# Mutating an antibody Fv against a Bacillus oxidoreductase

A helical lysine, met by three residues of the antibody's CDR-L3, distinguished the site studied here. The target was a Bacillus oxidoreductase of the short-chain dehydrogenase/reductase family, possibly a single domain of it. All structures and binding effects below were computed, and none was measured.

Target sequence: MNKLKGKIALVTGASRGIGRSIALHLAQAGALVVVHYSKRKEEAESVVDQIKQDGGSAFAISADLSTFNGINKLYAMMVNLFKNI

Starting Fv: VH: EVQLQESGPSLVKPSQTLSLTCSVTGDSISSGAWSWIRKFPGNKLEYMGYIGYSGSTNYHPSLKSRISITRDTSKNQHYLQLSSVTTEDTATYYCANLQSFYWGEGTLVTVSA VL: DIVLTQSPATLSVTPGDSVSLSCRASQSVNILLHWYQQKSHESPRLLIKYATMLQSGIPSRFSGSGSGTDFTLSINSVETEDFGMYFCQQDYSLPYTFGGGTKLEIK

Backbone model:
Amino acid sequence: MNKLKGKIALVTGASRGIGRSIALHLAQAGALVVVHYSKRKEEAESVVDQIKQDGGSAFAISADLSTFNGINKLYAMMVNLFKNI
Amino acid sequence: EVQLQESGPSLVKPSQTLSLTCSVTGDSISSGAWSWIRKFPGNKLEYMGYIGYSGSTNYHPSLKSRISITRDTSKNQHYLQLSSVTTEDTATYYCANLQSFYWGEGTLVTVSA
Amino acid sequence: DIVLTQSPATLSVTPGDSVSLSCRASQSVNILLHWYQQKSHESPRLLIKYATMLQSGIPSRFSGSGSGTDFTLSINSVETEDFGMYFCQQDYSLPYTFGGGTKLEIK
């Protein structure tokens, strides 16, 4: 059940709905999940909490993808993550 | 601004239960994960456990038989209970949110006869 | 439990020196490694999150590097307010763990 061990998964809009479900399943498969949210910090942190309680690994990052600065923030984090694989 | 403040007795006798309160302002405790950490003499930090968004808890395995973390969302407080204390439980106790990196001021608890 | 081993235990330096503090994990924590400073009678202060991200309000003389198992906190040109304890912490897997600390002291 570790088909994604060593992988990093970014799930945009992951604080609820389909994104939340995808994040939970990717973490269950062994990925480190980056839970992206725009405004719903508490819901995103709840997803991270659920992943960690289930034995997975995750963290949340906020980015306003409607702005250049928000896109650059997310891009920089993801580049850093991928450099370290 | 989110602020965390620990309160409770500073002196506890061996075999008693240590009970501490963390009062949170500036955020709802139902919307986060709230941890207890302690610092022993000699500057060693130990994660003790947390209570999460759903009210589910996670405890450090070494403390699982003695620890209870609970919350009262109407008071915006969460609580630590550590039973059967010994002098080895003497430490500064912190409440924290380790996902958002908020820490309380800490409270020293001495366990002594 | 993931063990975080910090070295050296003590660094004695003169203000103006540049230093590096090591944190090694017993197994990979990816980038989920954070650095704190703690001065006497104060709460831990977050310096670096996710191995490399400087926390808002922290001077740029602090930087972090590494991933996986080998991490470094660097202080370029130590200032007098930088003396104190430094801890690494992982939140990759429960239980969360802290390193044993490095004391930065004046030579």
């Amino acid at each position: 059940m570790n088909k994604l061990k060593g992988k990093i998964a970014l799930v945009t809009g992951a604080s609820r709905g389909i994104g939340r479900s995808i994040a939970l399943h990717l973490a269950q498969a062994g990925a480190l999940v980056v839970v992206h949210y725009s405004k719903r910090k508490e819901e995103a942190e709840s997803v991270v909490d659920q992943i960690k309680q289930d034995g997975g690994s995750a963290f949340a990052i906020s980015a306003d993808l409607s702005t250049f600065n928000g896109i650059n923030k997310l891009y920089a984090m993801m580049v850093n993550l991928f450099k370290n694989i | 601004e989110v602020q965390l403040q620990e309160s409770g007795p500073s002196l506890v006798k061996p075999s008693q239960t240590l009970s501490l309160t963390c009062s949170v302002t500036g955020d709802s405790i139902s919307s986060g994960a709230w941890s207890w950490i302690r610092k022993f003499p000699g500057n060693k930090l130990e994660y003790m456990g947390y209570i999460g968004y759903s009210g589910s808890t996670n405890y450090h395995p070494s403390l699982k038989s003695r620890i209870s973390i609970t919350r009262d969302t109407s008071k915006n407080q969460h609580y630590l209970q550590l039973s059967s204390v010994t002098t080895e439980d003497t430490a500064t106790y912190y409440c924290a949110n380790l996902q958002s990196f908020y820490w309380g001021e800490g409270t020293l608890v001495t366990v002594s006869a | 439990d993931i063990v975080l081993t910090q070295s050296p235990a003590t660094l004695s330096v003169t203000p103006g020196d540049s230093v590096s503090l090591s944190c090694r994990a017993s197994q990979s924590v990816n980038i989920l490694l954070h650095w704190y400073q703690q001065k006497s009678h104060e709460s831990p202060r977050l310096l670096i999150k996710y191995a490399t991200m400087l926390q808002s309000g922290i001077p740029s003389r602090f930087s972090g590097s590494g991933s996986g198992t080998d991490f470094t906190l660097s202080i370029n040109s130590v200032e007098t307010e930088d003396f104190g304890m430094y801890f690494c912490q992982q939140d990759y897997s429960l239980p969360y763990t802290f390193g044993g600390g490095t004391k930065l002291e004046i030579k």

Numbering runs sequentially along each chain, and antibody residues are marked VH or VL. Each design was built on and compared with the reference, the best design up to that point.

## 1. VL Asp91→Leu

VL Asp91, in CDR-L3, hydrogen-bonded through its backbone to target Lys52. With Leu in its place, recognition of the target was predicted to deteriorate sharply. No reliable complex was obtained. Removing a negative charge beside the lysine may have been responsible.

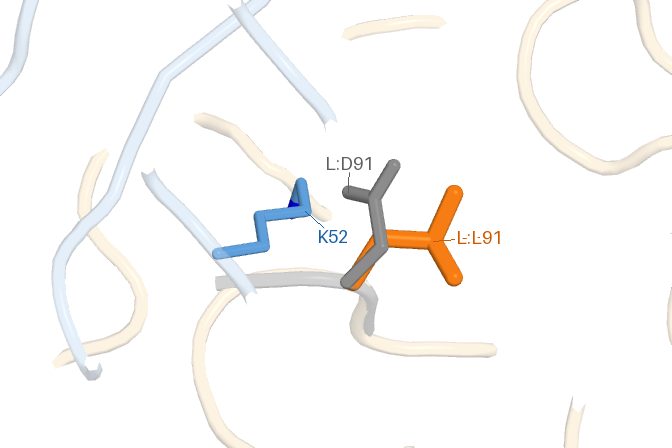
VL Asp91→Leu, overlaid on the reference pose near target Lys52, with the old side chain gray, the new one orange and target residues blue. These views use one predicted model apiece and draw its polar contacts as dashes; only those that persist from model to model count as bonds in the text.

## 2. VL Tyr92→Glu

VL Tyr92, also in CDR-L3, lay against Ser57 on a target strand and hydrogen-bonded to it through its backbone. Predicted binding under Tyr92→Glu was severely impaired. The Fv could not be placed with confidence, perhaps because a flexible carboxylate was a poor substitute for a broad ring.

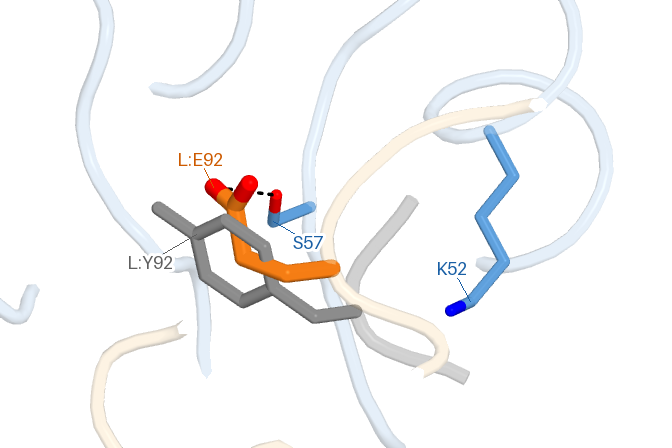
VL Tyr92→Glu with target Lys52 and Ser57.

## 3. VL Asp91→Glu

This mutation lengthened the acidic residue whose backbone bonded to target Lys52. Relative to the reference, it was likely neutral for binding, and it was not kept. Glu formed a salt bridge with Lys52 in place of the backbone bond. Its tolerance, unlike that of Leu, suggested that charge mattered here.

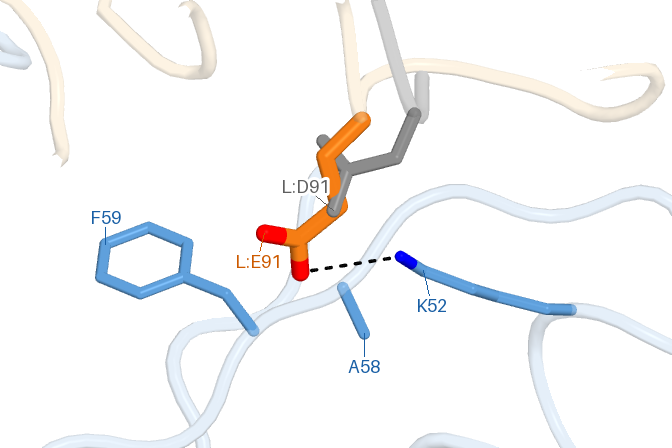
VL Asp91→Glu with target Lys52, Ala58 and Phe59.

## 4. VL Asn30→Leu

VL Asn30, in CDR-L1, rested on target Leu32, a strand residue. With Leu substituted, recognition was expected to continue essentially unaltered, and the reference stood. The new side chain touched target Gly6 as well as Leu32, but the added hydrophobic contact brought no evident advantage.

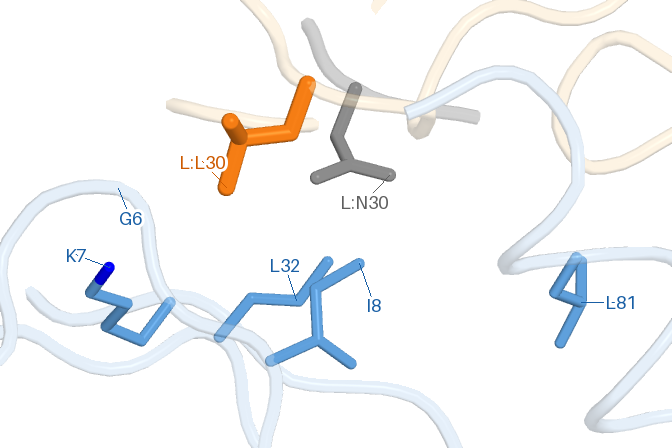
VL Asn30→Leu with target Gly6, Lys7, Ile8, Leu32 and Leu81.

## 5. VL Asn30→Gln

Here the amide touching target Leu32 was extended by one methylene. Modelled binding was improved, and this design became the reference.

Gln kept the same partner while contacts shifted around it. VL Ile31 reached target Phe82, and VL Tyr50 and Met53 reached target Leu81. Lost were the hydrogen bond from VL Thr52 to target Asn80 and the contacts of VL Met53 with target Met77 and VL Ser67 with target Asn84. The gain may have come from reseating VL on the hydrophobic patch.

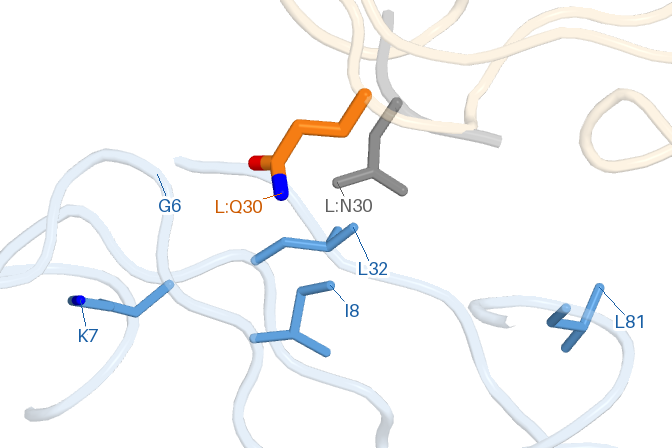
VL Asn30→Gln with target Gly6, Lys7, Ile8, Leu32 and Leu81.

## 6. VL Asp91→Tyr

In the new reference, VL Asp91 held target Lys52 by both a salt bridge and a backbone hydrogen bond. Replacement with Tyr was predicted to be detrimental to binding. The backbone bond survived and the ring lay against the lysine, but the salt bridge disappeared. Among other shifts, VL Ile31 exchanged target Phe82 for Leu32. Ring packing apparently compensated only partly for the charge, consistent with Glu faring best of the replacements and Leu worst.

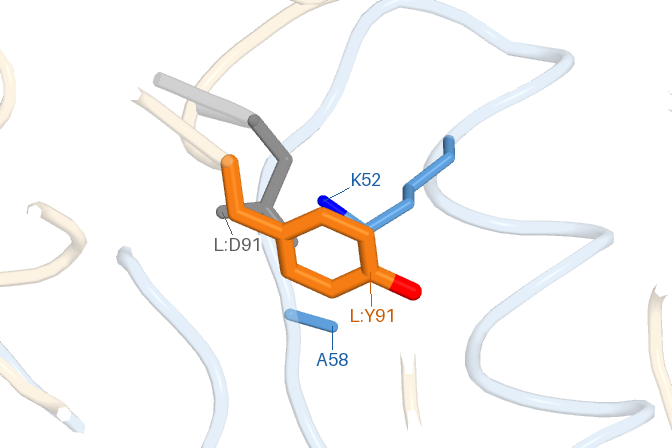
VL Asp91→Tyr with target Lys52 and Ala58.

## 7. VL Tyr92→Leu

This mutation made the aromatic side chain on target Ser57 aliphatic. Recognition was predicted to deteriorate. Leu preserved both the packing and the backbone bond, but VL Ile31 lost target Phe59 and Phe82, VL Tyr50 lost target Leu81, and the peripheral contacts given up in design 5 returned. Together with the Glu result, this suggested that the ring helped position VL.

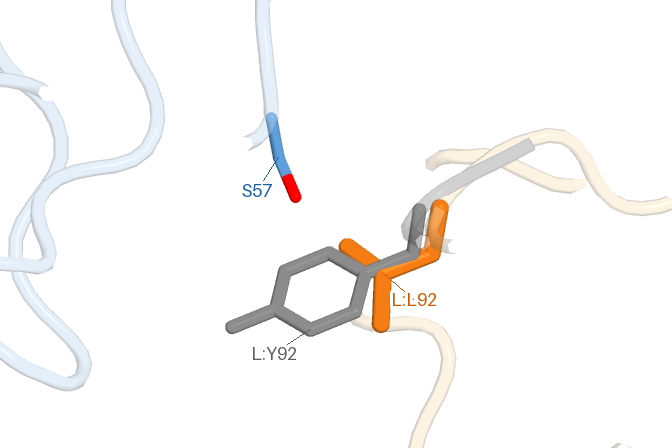
VL Tyr92→Leu with target Ser57.

## 8. VL Ile31→Val

VL Ile31, in CDR-L1, sat among target Phe59, Leu81 and Phe82. Computed binding under Ile31→Val was impaired. Of those partners Val retained only Leu81, although VL Met53 regained target Met77. One carbon shorter, Val was probably too small to span this hydrophobic cluster.

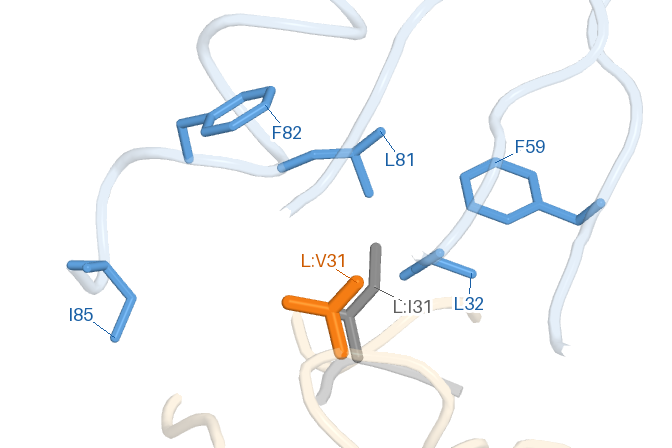
VL Ile31→Val with target Leu32, Phe59, Leu81, Phe82 and Ile85.

## 9. VH Ser100→Arg and VL Leu32→Arg

VH Ser100, in CDR-H3, grazed target Lys41 and Glu45, while VL Leu32, in CDR-L1, packed against target Leu32 and Phe59. The paired arginines were likely, according to the prediction, highly detrimental to binding. No dependable pose emerged. A long, charged side chain would plausibly suit the hydrophobic strand surface poorly, but the two mutations were not separated.

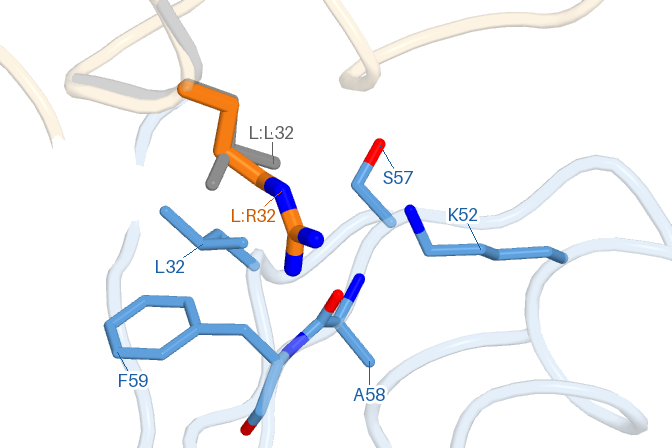
VL Leu32→Arg, overlaid on the reference pose, with target Leu32, Lys52, Ser57, Ala58 and Phe59.

## 10. VH Gly52→His

VH Gly52, in CDR-H2, made only glancing contact with Asp49 and Gln53 on a target helix. With His there, recognition was expected to deteriorate greatly. The complex could not be modelled with confidence. Glycine has no side chain and may have allowed a close approach that an imidazole ring obstructed.

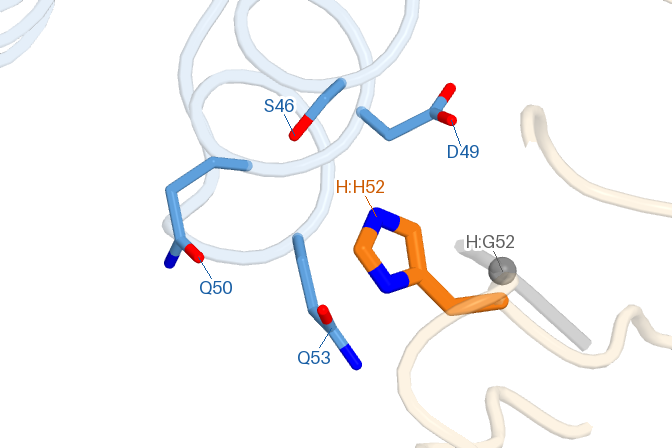
VH Gly52→His with target Ser46, Asp49, Gln50 and Gln53.

## 11. VL Leu94→Gln

VL Leu94, in CDR-L3, just brushed target Lys52. Predicted binding under Leu94→Gln was impaired. Gln hydrogen-bonded to the backbone of Lys52, but the hydrogen bonds to that lysine from VL Tyr96 and the VL Asp91 backbone were lost. VL Ile31 also shifted from target Phe82 to Ile8 and Leu32. The new bond apparently did not repay the disturbance.

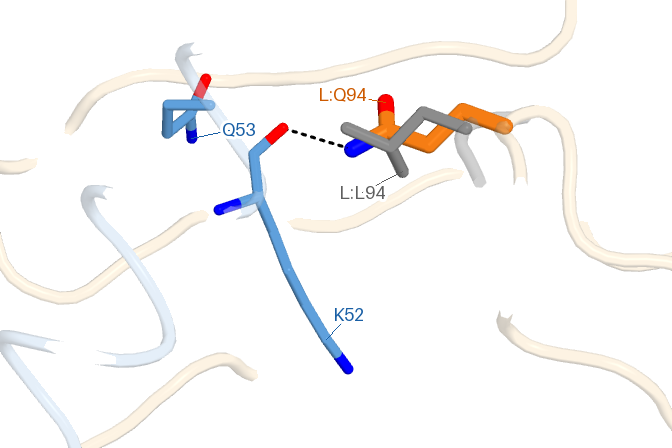
VL Leu94→Gln with target Lys52 and Gln53.

## 12. VL Leu32→Tyr

This mutation enlarged the VL side chain lying on target Leu32 and Phe59. It was modelled as strongly detrimental to binding. No credible pose was found, possibly because the ring was too bulky for the space against the strands. Crowding could also have contributed with Arg in design 9.

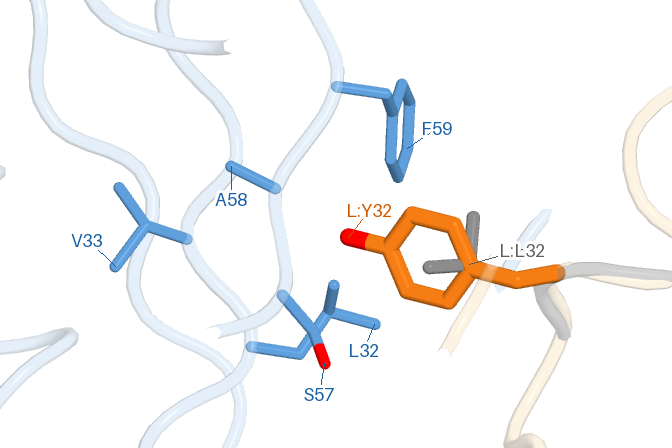
VL Leu32→Tyr, overlaid on the reference pose, with target Leu32, Val33, Ser57, Ala58 and Phe59.

## 13. VH Gly52→Asn

Asn, smaller than His, replaced the glycine skimming target Asp49 and Gln53. Recognition was predicted to deteriorate markedly. Asn packed against Asp49, but VH Tyr50 lost its packing on Gln53, and the backbone bonds from VH Tyr53 to Asp49 and VH Ser56 to Gln53 broke. Both substitutions suggested that a side chain here displaced CDR-H2 from the helix.

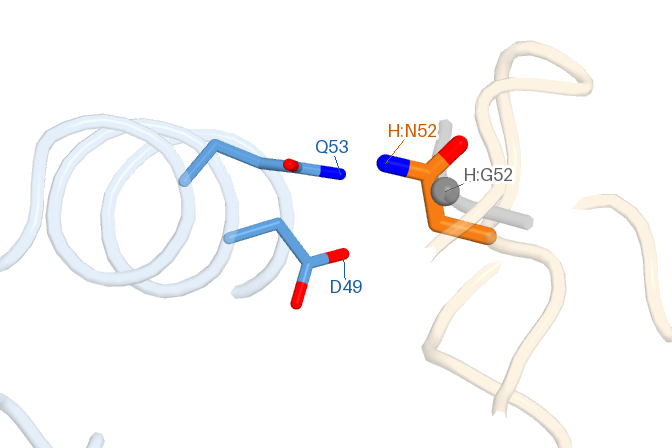
VH Gly52→Asn with target Asp49 and Gln53.

## 14. VL Tyr96→Phe

VL Tyr96, in CDR-L3, hydrogen-bonded to target Lys52. Computed binding was preserved without its hydroxyl, and the reference was retained. Phe packed against the lysine instead, which may have offset the missing bond.

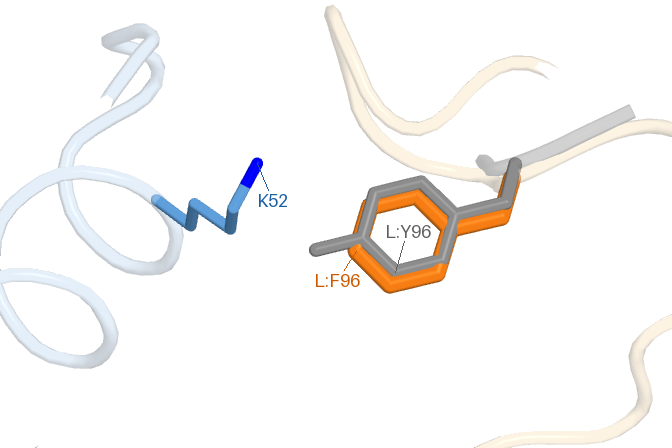
VL Tyr96→Phe with target Lys52.

## 15. VL Tyr50→Leu

VL Tyr50, in CDR-L2, contacted target Phe59 and Leu81. Its replacement with Leu was predicted to be beneficial for binding, and this design became the reference. Leu touched the same residues, so the contacts did not explain the gain. A compact, nonpolar side chain may simply have fitted better.

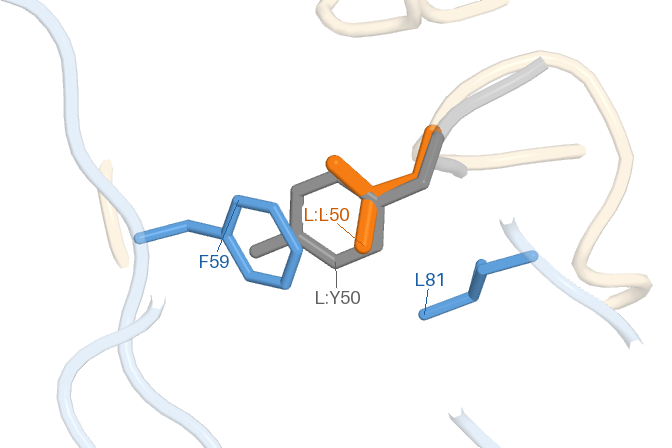
VL Tyr50→Leu with target Phe59 and Leu81.

## 16. VH Ser56→Val

VH Ser56, in CDR-H2, hydrogen-bonded through its backbone to target Gln53. With Val, recognition was expected to remain about the same, and the mutation was not adopted. Val kept the bond and added packing against Gln53. A contact made by the backbone probably left some freedom in the side chain.

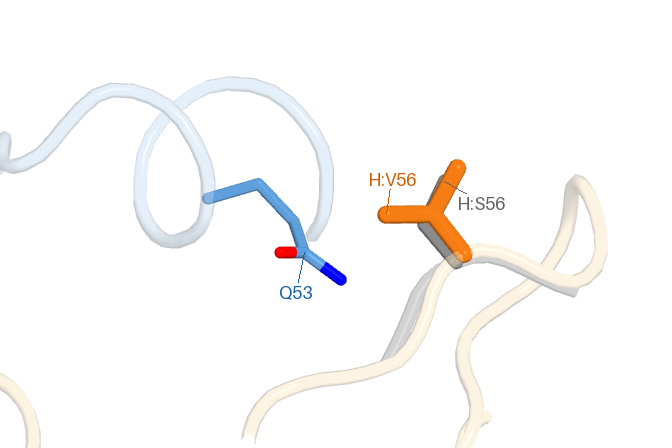
VH Ser56→Val with target Gln53.

## 17. VH Ser56→Ala and VL Leu32→Pro

These mutations altered the VH residue whose backbone bonded to target Gln53 and the VL residue resting on target Leu32 and Phe59. Predicted binding was improved, and both were carried into the new reference.

Ala and Pro kept their predecessors' contacts. In addition, VL Thr52 hydrogen-bonded to target Asn80, framework residue VL Ser67 bonded to the backbone of target Asn84, and VL Tyr92 reached target Leu32. Compact, rigid Pro may have settled CDR-L1 where Tyr and Arg could not, but neither mutation was tested alone, so the gain belonged to the pair.

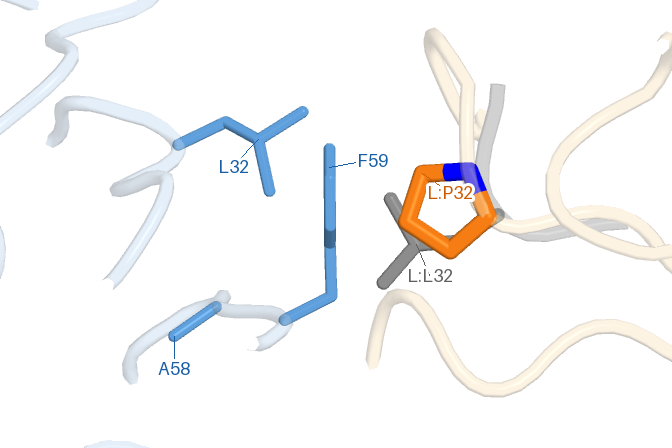
VL Leu32→Pro with target Leu32, Ala58 and Phe59.

## 18. VH Tyr50→Phe

VH Tyr50, in CDR-H2, both hydrogen-bonded to and packed against target Asp49 and Gln53. Tyr50→Phe was predicted to be detrimental to binding. Only the packing on Gln53 remained. Unlike the hydroxyl of VL Tyr96, this one bridged two polar partners, a role the bare ring evidently could not fill.

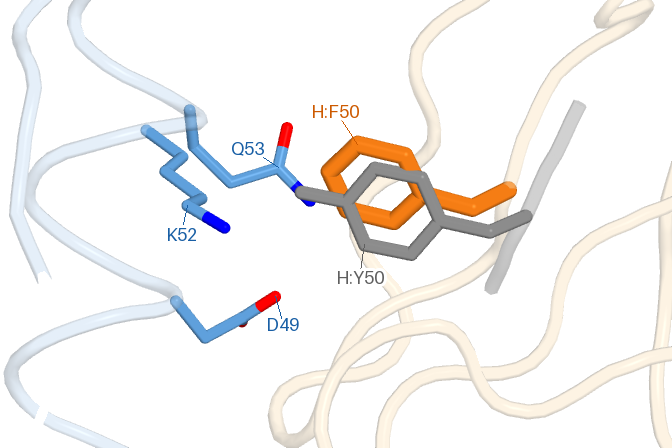
VH Tyr50→Phe with target Asp49, Lys52 and Gln53.

## Final design and predicted preferences of the target

Design 17 was the best overall, carrying VH Ser56→Ala with VL Asn30→Gln, Leu32→Pro and Tyr50→Leu. Its interface was modelled with confidence, and its predicted binding was far better than that of the starting Fv.

Final Fv: VH: EVQLQESGPSLVKPSQTLSLTCSVTGDSISSGAWSWIRKFPGNKLEYMGYIGYSGATNYHPSLKSRISITRDTSKNQHYLQLSSVTTEDTATYYCANLQSFYWGEGTLVTVSA VL: DIVLTQSPATLSVTPGDSVSLSCRASQSVQIPLHWYQQKSHESPRLLIKLATMLQSGIPSRFSGSGSGTDFTLSINSVETEDFGMYFCQQDYSLPYTFGGGTKLEIK

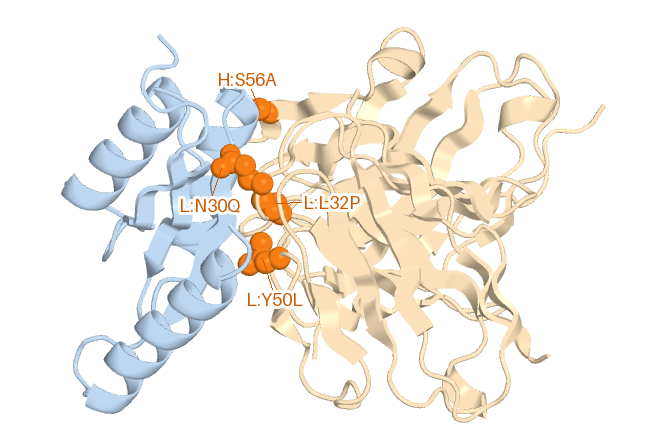
The final complex, with the target pale blue, the Fv pale orange and side chains differing from the start as orange spheres.

On the hydrophobic patch around target Leu32, Phe59, Leu81 and Phe82, the predictions favored well-fitted nonpolar side chains: Ile rather than Val at VL 31, Leu rather than Tyr at VL 50, and a compact residue at VL 32. At the edge of this patch, they favored Gln at VL 30.

Around target Lys52, they favored an acid at VL 91 and Leu over Gln at VL 94, and accepted either Tyr or Phe at VL 96. Against target Ser57, they favored Tyr at VL 92. Along target Asp49 and Gln53, they favored the hydroxyl of VH Tyr50 and glycine at VH 52, while Ser, Val and Ala were all accommodated at VH 56.

The predictions argued against bulk at VH 52 or VL 32, loss of the charge at VL 91, loss of the ring at VL 92, and new contacts gained at the expense of existing hydrogen bonds to target Asp49, Lys52 and Gln53.